# Nanobody replacements against a Lachnospiraceae DUF5026 protein

The target is a DUF5026 domain-containing protein from Lachnospiraceae, possibly just one domain of it. The binder is a 124-residue nanobody.

Target sequence: MLIIRNPTNVFDVNEVHRGTLIYAKHKTWSDPEMGFVVSVTGNKLIVQYPPRIGNVTNHFFVYADEVANGDWEIRYSNDLQVISKHPDGGE

Starting nanobody: QVQLVESGGGLVQTGDSLRLSCAASGRTFSIYTMGWFRQAPGKERELVAAISRSGGSTYYADFAKGRFTISRDNAKNMLYLRMSSLKPEDTAVYYCAAEGSRNVRPRPSDVDYWGQGTQVTVSS

Computed backbone of the complex, before any changes:
């Protein structure tokens, strides 16, 4: 499971860590973004991605409580062979 | 470096409207998600409203929905908060905030730049 829900929502460090490849879309975004996790602090991922031409912004934050709330669609992989999803198919 | 300067605060009565402004200088304003936070005495700083870099997406705290409107003018490097139907519980120092990320909902710990704050006091 990408997050652990007891007693507060935090990221599972066995699932996601520095170097994890993340493909993510927040409900407020038109398009998804792909990048690498550069930091995990329990309730927050920092994801860094290559800046686009004319755009110097290169990161976003994924908060565990937003994931628990269903605000994110996420795919992630630690080995580029196994791809995990959140939500993981509805259950 | 970015400098943020708020203005437009003051003493108003319950039911009044007020528009806060935030002038940004330094770096390109359009690369920042912008937000308004407020802090009442004895309380933690809380997000009021936020707006994406382009202005295409907004976020409002529950207490602000239907009463407050955030907007930005990237050509003038200005952020605005129009507050209507003001209540005594809206009394606080209001802060302009900038976050250099793609997120739309900034958290205080992730804000890169803060303004000095402007006092809003709503009397009965």
């Amino acid at each position: 499971m990408l997050i652990i829900r007891n007693p507060t929502n935090v990221f599972d460090v066995n699932e996601v860590h520095r170097g994890t490849l993340i493909y993510a879309k927040h409900k407020t975004w038109s398009d998804p973004e792909m990048g690498f996790v550069v930091s995990v602090t329990g309730n927050k991922l920092i994801v860094q991605y290559p800046p686009r031409i004319g755009n110097v912004t290169n990161h976003f934050f994924v908060y565990a409580d937003e994931v628990a709330n269903g605000d994110w669609e996420i795919r992630y992989s630690n080995d580029l062979q196994v791809i995990s999803k959140h939500p993981d198919g509805g259950e | 470096q970015v400098q943020l300067v708020e203005s437009g605060g003051g003493l108003v009565q319950t039911g009044d409207s007020l528009r806060l402004s935030c002038a940004a200088s330094g770096r390109t304003f359009s690369i920042y998600t912008m937000g308004w936070f407020r802090q009442a005495p004895g309380k933690e700083r809380e997000l009021v409203a936020a707006i994406s870099r382009s202005g295409g997406s907004t976020y409002y705290a529950d207490f602000a929905k239907g009463r407050f409107t955030i907007s930005r003018d990237n050509a003038k490097n200005m952020l605005y908060l129009r507050m209507s139907s003001l209540k005594p519980e809206d009394t606080a120092v209001y802060y302009c905030a900038a976050e250099g990320s793609r997120n739309v909902r900034p958290r205080p710990s992730d804000v890169d730049y803060w303004g000095q704050g402007t006092q809003v006091t709503v009397s009965s």

The site centres on the target's strand carrying His59, Phe60 and Phe61, with nearby loops and charged residues. Numbering runs sequentially along each chain, with no antibody scheme. All structures and binding outcomes here are computed, not measured. Each mutant is built on and compared with the template, meaning the best design so far.

## Arg105 to Tyr

Arg105, in the binder's CDR3, only grazes the target's Glu66. The Tyr variant is predicted to bind far worse, and has no reliable pose. So faint a contact hardly explains this, though losing a positive charge beside an acidic residue may matter.

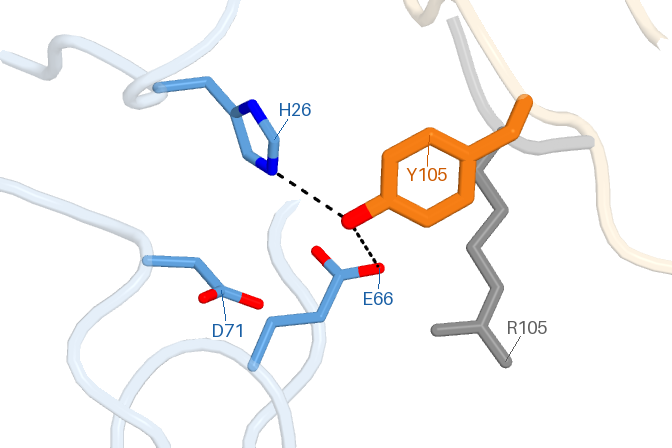
Arg105 to Tyr near the target's His26, Glu66 and Asp71, with the old side chain gray, the new one orange and target residues blue. Only one of the repeated predictions is pictured each time, with dashes for its possible hydrogen bonds; the text counts only contacts that most of the models share.

## Asp110 to Arg

Asp110, in CDR3, forms a salt bridge with the target's Lys44, rests against Phe61 and hydrogen-bonds to Tyr63. The prediction is that Arg greatly weakens binding. No dependable pose emerges, probably because the charge reversal turns attraction to Lys44 into repulsion.

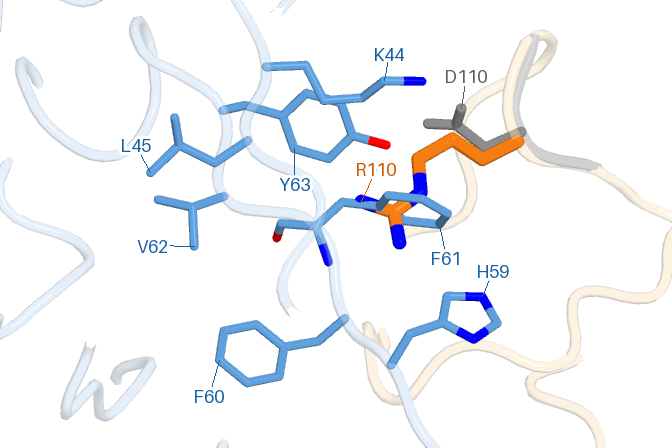
Asp110 to Arg, laid onto the template's pose, near the target's Lys44, Phe61 and Tyr63.

## Arg102 to Pro

Arg102, in CDR3, lies against the target's Trp29, pairs with Glu33 and hydrogen-bonds to the Asp31 backbone, though the target's like-charged Arg52 is close. Its own backbone bonds to that of His59. Applied to this binder, Pro is predicted to be highly detrimental. The pose becomes uncertain. Proline has neither the reach nor the charge for those side-chain contacts, and may also disturb the backbone pairing.

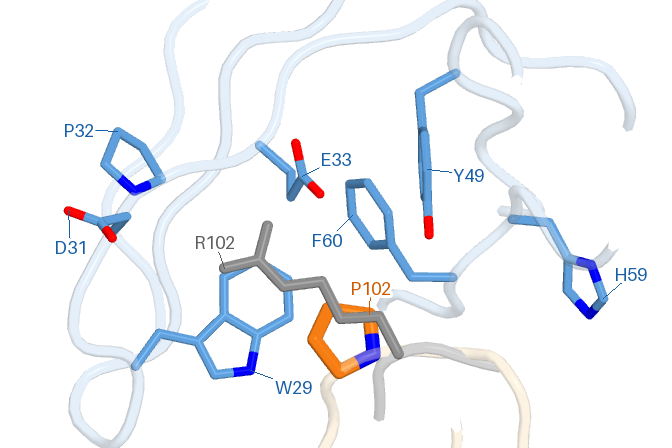
Arg102 to Pro near the target's Trp29, Asp31, Glu33 and His59.

## Ser57 to Asn and Asn103 to Phe

Ser57, in CDR2, hydrogen-bonds to the backbone of the target's Thr28. Asn103, in CDR3, sits against the target's Phe60 and Phe61 and bonds to the Phe61 backbone. This mutant is predicted to bind much worse, with no trustworthy placement. Phe cannot make Asn's side-chain hydrogen bond, a plausible cost, but the two replacements cannot be judged separately.

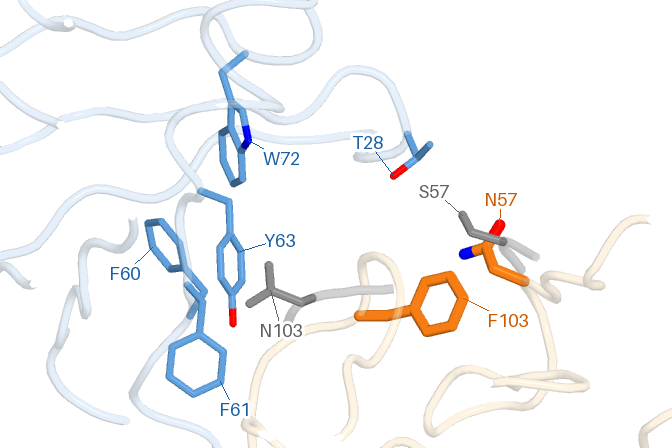
Ser57 to Asn and Asn103 to Phe near the target's Thr28, Phe60 and Phe61.

## Val104 to Tyr

Val104, in CDR3, just brushes the target's Thr28. Modelling suggests that Tyr sharply weakens binding, and leaves the pose unresolved. The old contact explains little, but a large ring may not fit where the compact valine does.

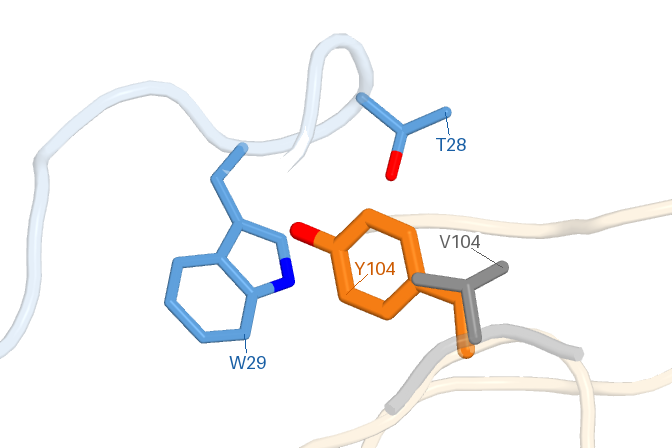
Val104 to Tyr near the target's Thr28 and Trp29.

## Gly100 to Tyr

Gly100, in CDR3, hydrogen-bonds through its backbone to the target's His59. Here Tyr is predicted to be detrimental to binding.

The backbone bond survives, while the new side chain lies against the target's Val56, Thr57 and His59 and bonds to the Val56 backbone. The binder's Arg53 also comes to rest on Thr57. These added contacts do not explain the loss; perhaps the loop needs glycine's conformational freedom.

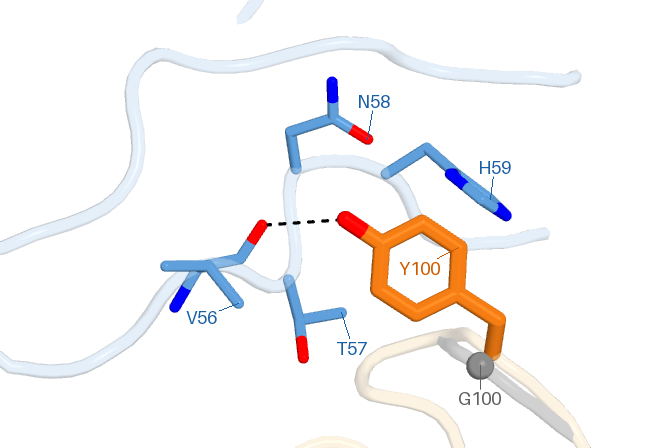
Gly100 to Tyr near the target's Val56, Thr57 and His59.

## Ser101 to Thr and Asp110 to Gln

Ser101, in CDR3, nestles against the target's His59 and Phe61, while Asp110 engages Lys44, Phe61 and Tyr63. The double mutant is expected to bind far worse, and cannot be placed reliably. Neutral Gln cannot form the Lys44 salt bridge, which makes it the likelier cause, although this pair does not isolate it.

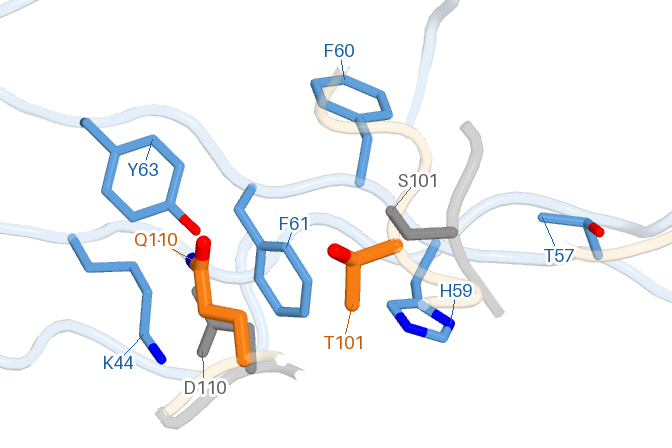
Ser101 to Thr and Asp110 to Gln, laid onto the template's pose, near the target's Lys44, His59, Phe61 and Tyr63.

## Ser57 to Arg and Asp110 to Val

Ser57 bonds to the target's Thr28 backbone, and Asp110 to its Lys44 and Tyr63. The prediction is that these replacements severely weaken binding. There is no credible pose. Val offers neither a charge nor a side-chain hydrogen bond, though the long Arg may contribute to the loss too.

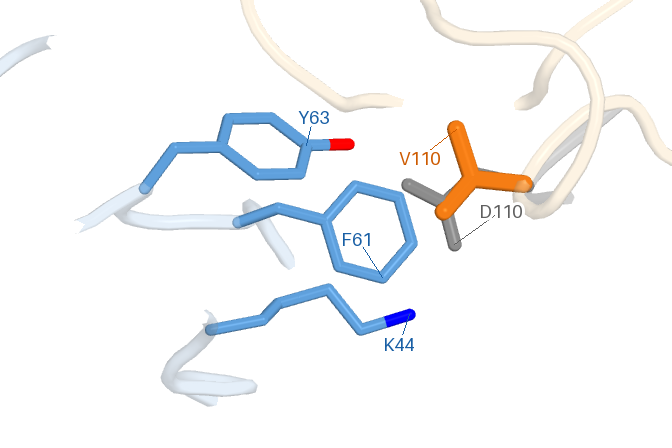
Asp110 to Val, laid onto the template's pose, near the target's Lys44, Phe61 and Tyr63.

## Arg102 to Val and Asp110 to Phe

Arg102 and Asp110 hold salt bridges to the target's Glu33 and Lys44, respectively. Together, the replacements are predicted to be very harmful to binding, and no firm pose is found. Hydrophobic side chains presumably suit these charged partners poorly, but the share of each replacement is unknown.

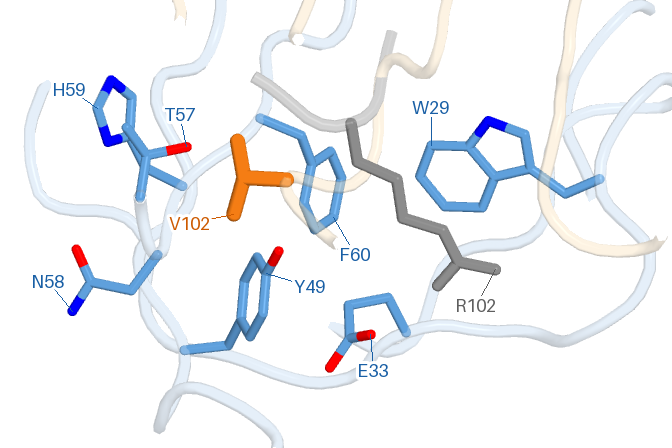
Arg102 to Val near the target's Trp29, Glu33 and His59.

## Arg107 to Lys

Arg107, in CDR3, leans on the target's Tyr63 and forms salt bridges with Asp65 and Glu66. The Lys variant is computed to bind much worse. Its pose is unreliable even though the charge is kept, which suggests that arginine's longer reach and flat guanidinium group matter beside this ring and these acids.

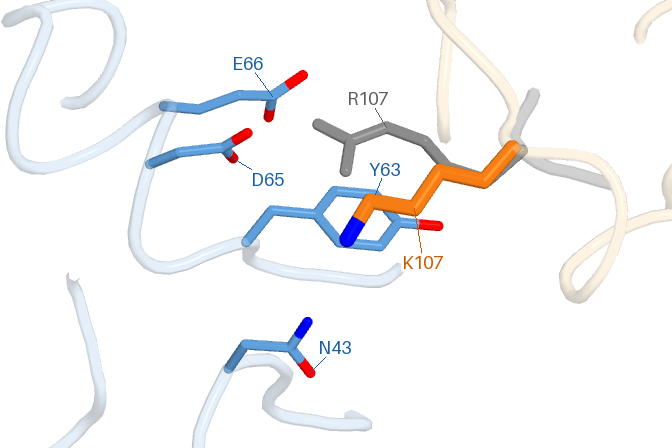
Arg107 to Lys, laid onto the template's pose, near the target's Tyr63, Asp65 and Glu66.

## Glu99 to Gln and Pro106 to Leu

In CDR3, Glu99 rests on the target's Phe61, and Pro106 has no lasting target contact. Modelling suggests that the pair strengthens binding, and this mutant becomes the template.

Gln99 still rests on Phe61, and Leu106 likewise makes no persistent contact. The binder's Arg53 settles against the target's Thr57, while the binder's Arg107 loses its salt bridge to Glu66. The contacts do not clearly explain the gain. A neutral amide may suit the aromatic ring better, or losing proline may relax the loop; neither replacement is tested alone.

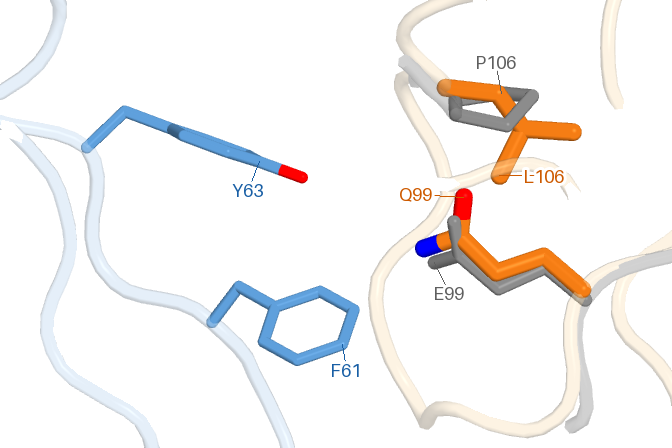
Glu99 to Gln and Pro106 to Leu near the target's Phe61 and Tyr63.

## Ser101 to Asp

Ser101 sits against the target's His59 and Phe61. On this template, Asp is predicted to be strongly detrimental. No convincing pose remains, possibly because a carboxylate pressed against these rings gives up water without gaining a good charged partner.

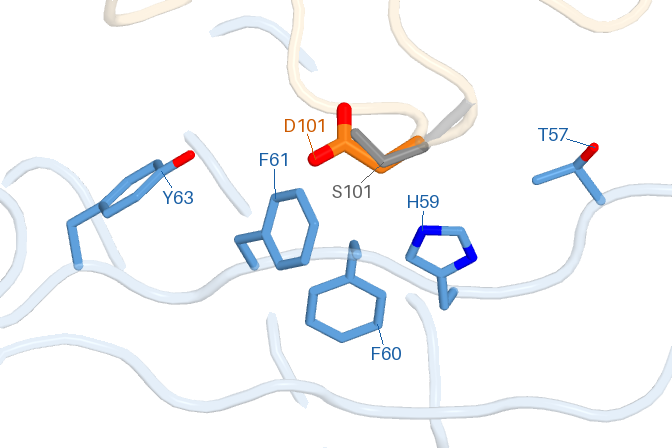
Ser101 to Asp, laid onto the template's pose, near the target's His59 and Phe61.

## Arg53 to Trp

Arg53, in CDR2, lies against the target's Thr57 and hydrogen-bonds to its backbone. The Trp variant is predicted to bind better and becomes the template, keeping Gln99 and Leu106.

Trp53 trades the Thr57 contacts for packing against the target's Asn55, and the binder's Arg105 gains a salt bridge with Glu66. The broad ring may suit this uncharged stretch of loop, though the gain could also come through that new bridge.

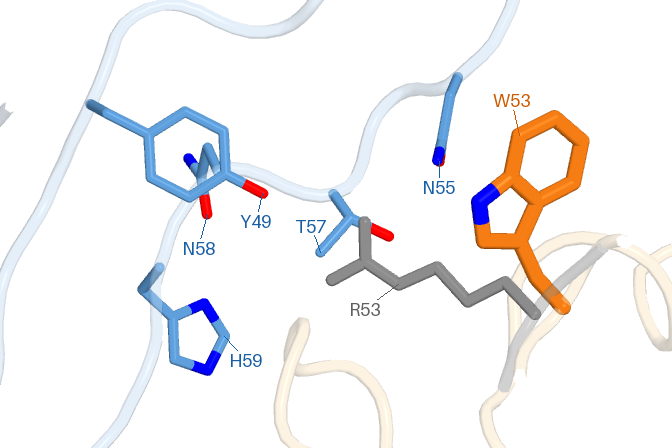
Arg53 to Trp near the target's Asn55 and Thr57.

## Ile31 to Thr and Trp53 to Leu

Ile31, in CDR1, touches the target's Val56 and makes a backbone hydrogen bond to Thr57. Trp53 covers the target's Asn55. The prediction is that these replacements leave binding about unchanged, so the template stays.

Thr31 keeps the Val56 contact without the hydrogen bond, and Leu53 only skims Asn55 and Thr57. This edge of the interface seems tolerant, and the ring at 53 may be dispensable, unless the two effects offset each other.

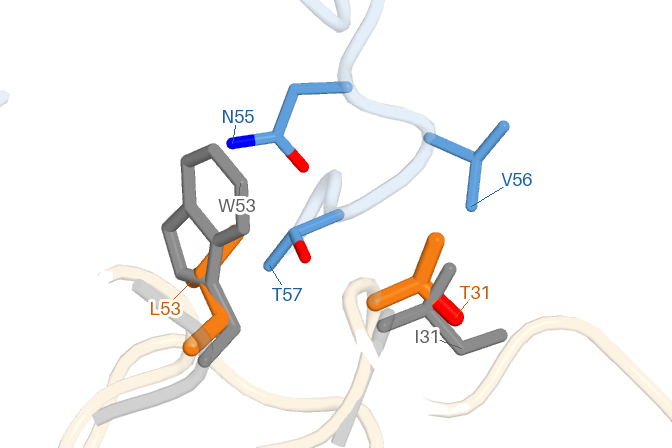
Ile31 to Thr and Trp53 to Leu near the target's Asn55, Val56 and Thr57.

## Ser57 to Gln and Ser101 to Thr

Ser57 bonds to the target's Thr28 backbone, and Ser101 meets its His59 and Phe61. Applied to this binder, the pair is predicted to be roughly neutral, and is not carried forward.

Gln57 reaches the target's Trp29 and bonds to the Ser30 backbone instead. Thr101 keeps serine's contacts, so a small, neutral side chain appears sufficient. That points further to Gln110 as the problem in the earlier Thr101 mutant, although the template has since changed.

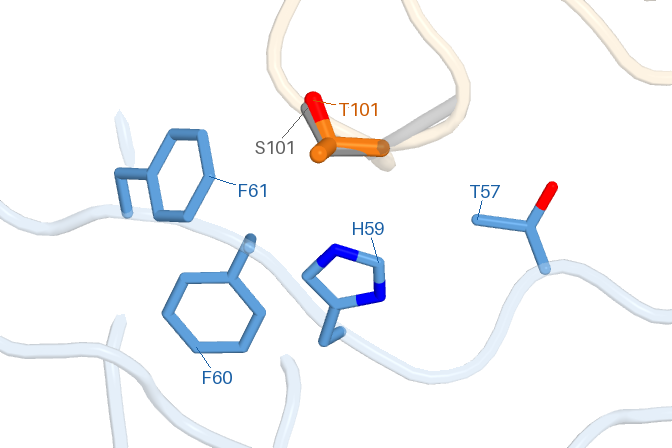
Ser101 to Thr near the target's His59 and Phe61.

## Asp110 to Tyr

Asp110 pairs with the target's Lys44, lies against Phe61 and Tyr63, and hydrogen-bonds to Tyr63. The Tyr variant is predicted to bind far worse, with no dependable pose. Aromatic neighbours apparently cannot make up for the missing carboxylate, consistent with every other replacement tried here.

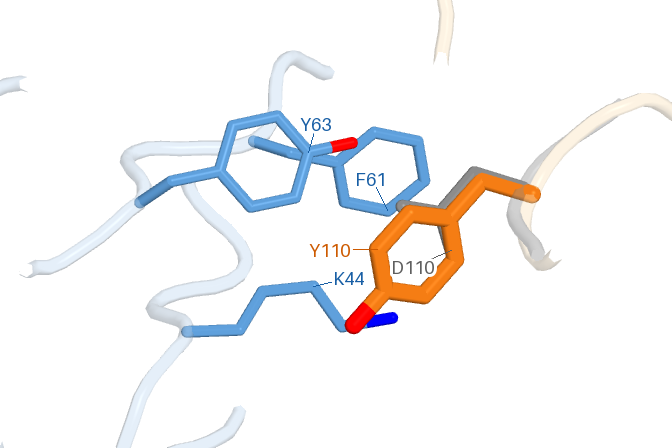
Asp110 to Tyr, laid onto the template's pose, near the target's Lys44, Phe61 and Tyr63.

## The final design and what the target wants

The best design carries Arg53 to Trp, Glu99 to Gln and Pro106 to Leu. It is predicted to bind far better than the start, with a confidently modelled interface.

Final nanobody: QVQLVESGGGLVQTGDSLRLSCAASGRTFSIYTMGWFRQAPGKERELVAAISWSGGSTYYADFAKGRFTISRDNAKNMLYLRMSSLKPEDTAVYYCAAQGSRNVRLRPSDVDYWGQGTQVTVSS

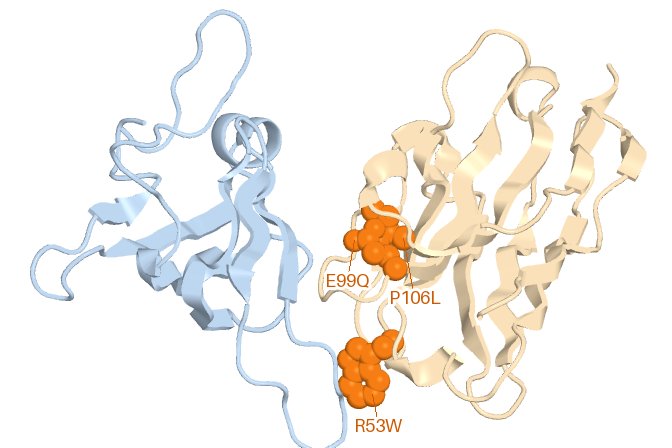
The whole final complex, with the target pale blue, the binder pale orange and side chains that differ from the start as orange spheres.

The predictions favor a CDR3 that follows the target's His59 to Tyr63 stretch and matches the surrounding charges. On the binder, that means Asp110 facing the target's Lys44 and Tyr63, Arg102 facing Trp29 and Glu33, Arg105 facing Glu66 and Asp71, and Arg107 facing Tyr63 and Asp65.

Between these anchors, they favor compact, neutral binder residues: Gly100, Ser or Thr at 101, and Val104. Asn103 is worth keeping for its bond to the target's Phe61 backbone, though it is never varied alone. Gln99 and Leu106 are favored as a pair. CDR1 and CDR2 appear more flexible in their demands, with Trp preferred over Arg at 53.

The predictions argue against removing the anchoring charges, substituting Lys for Arg107, putting an acid at 101, or placing Tyr at 100 or 104, even where a ring adds contacts.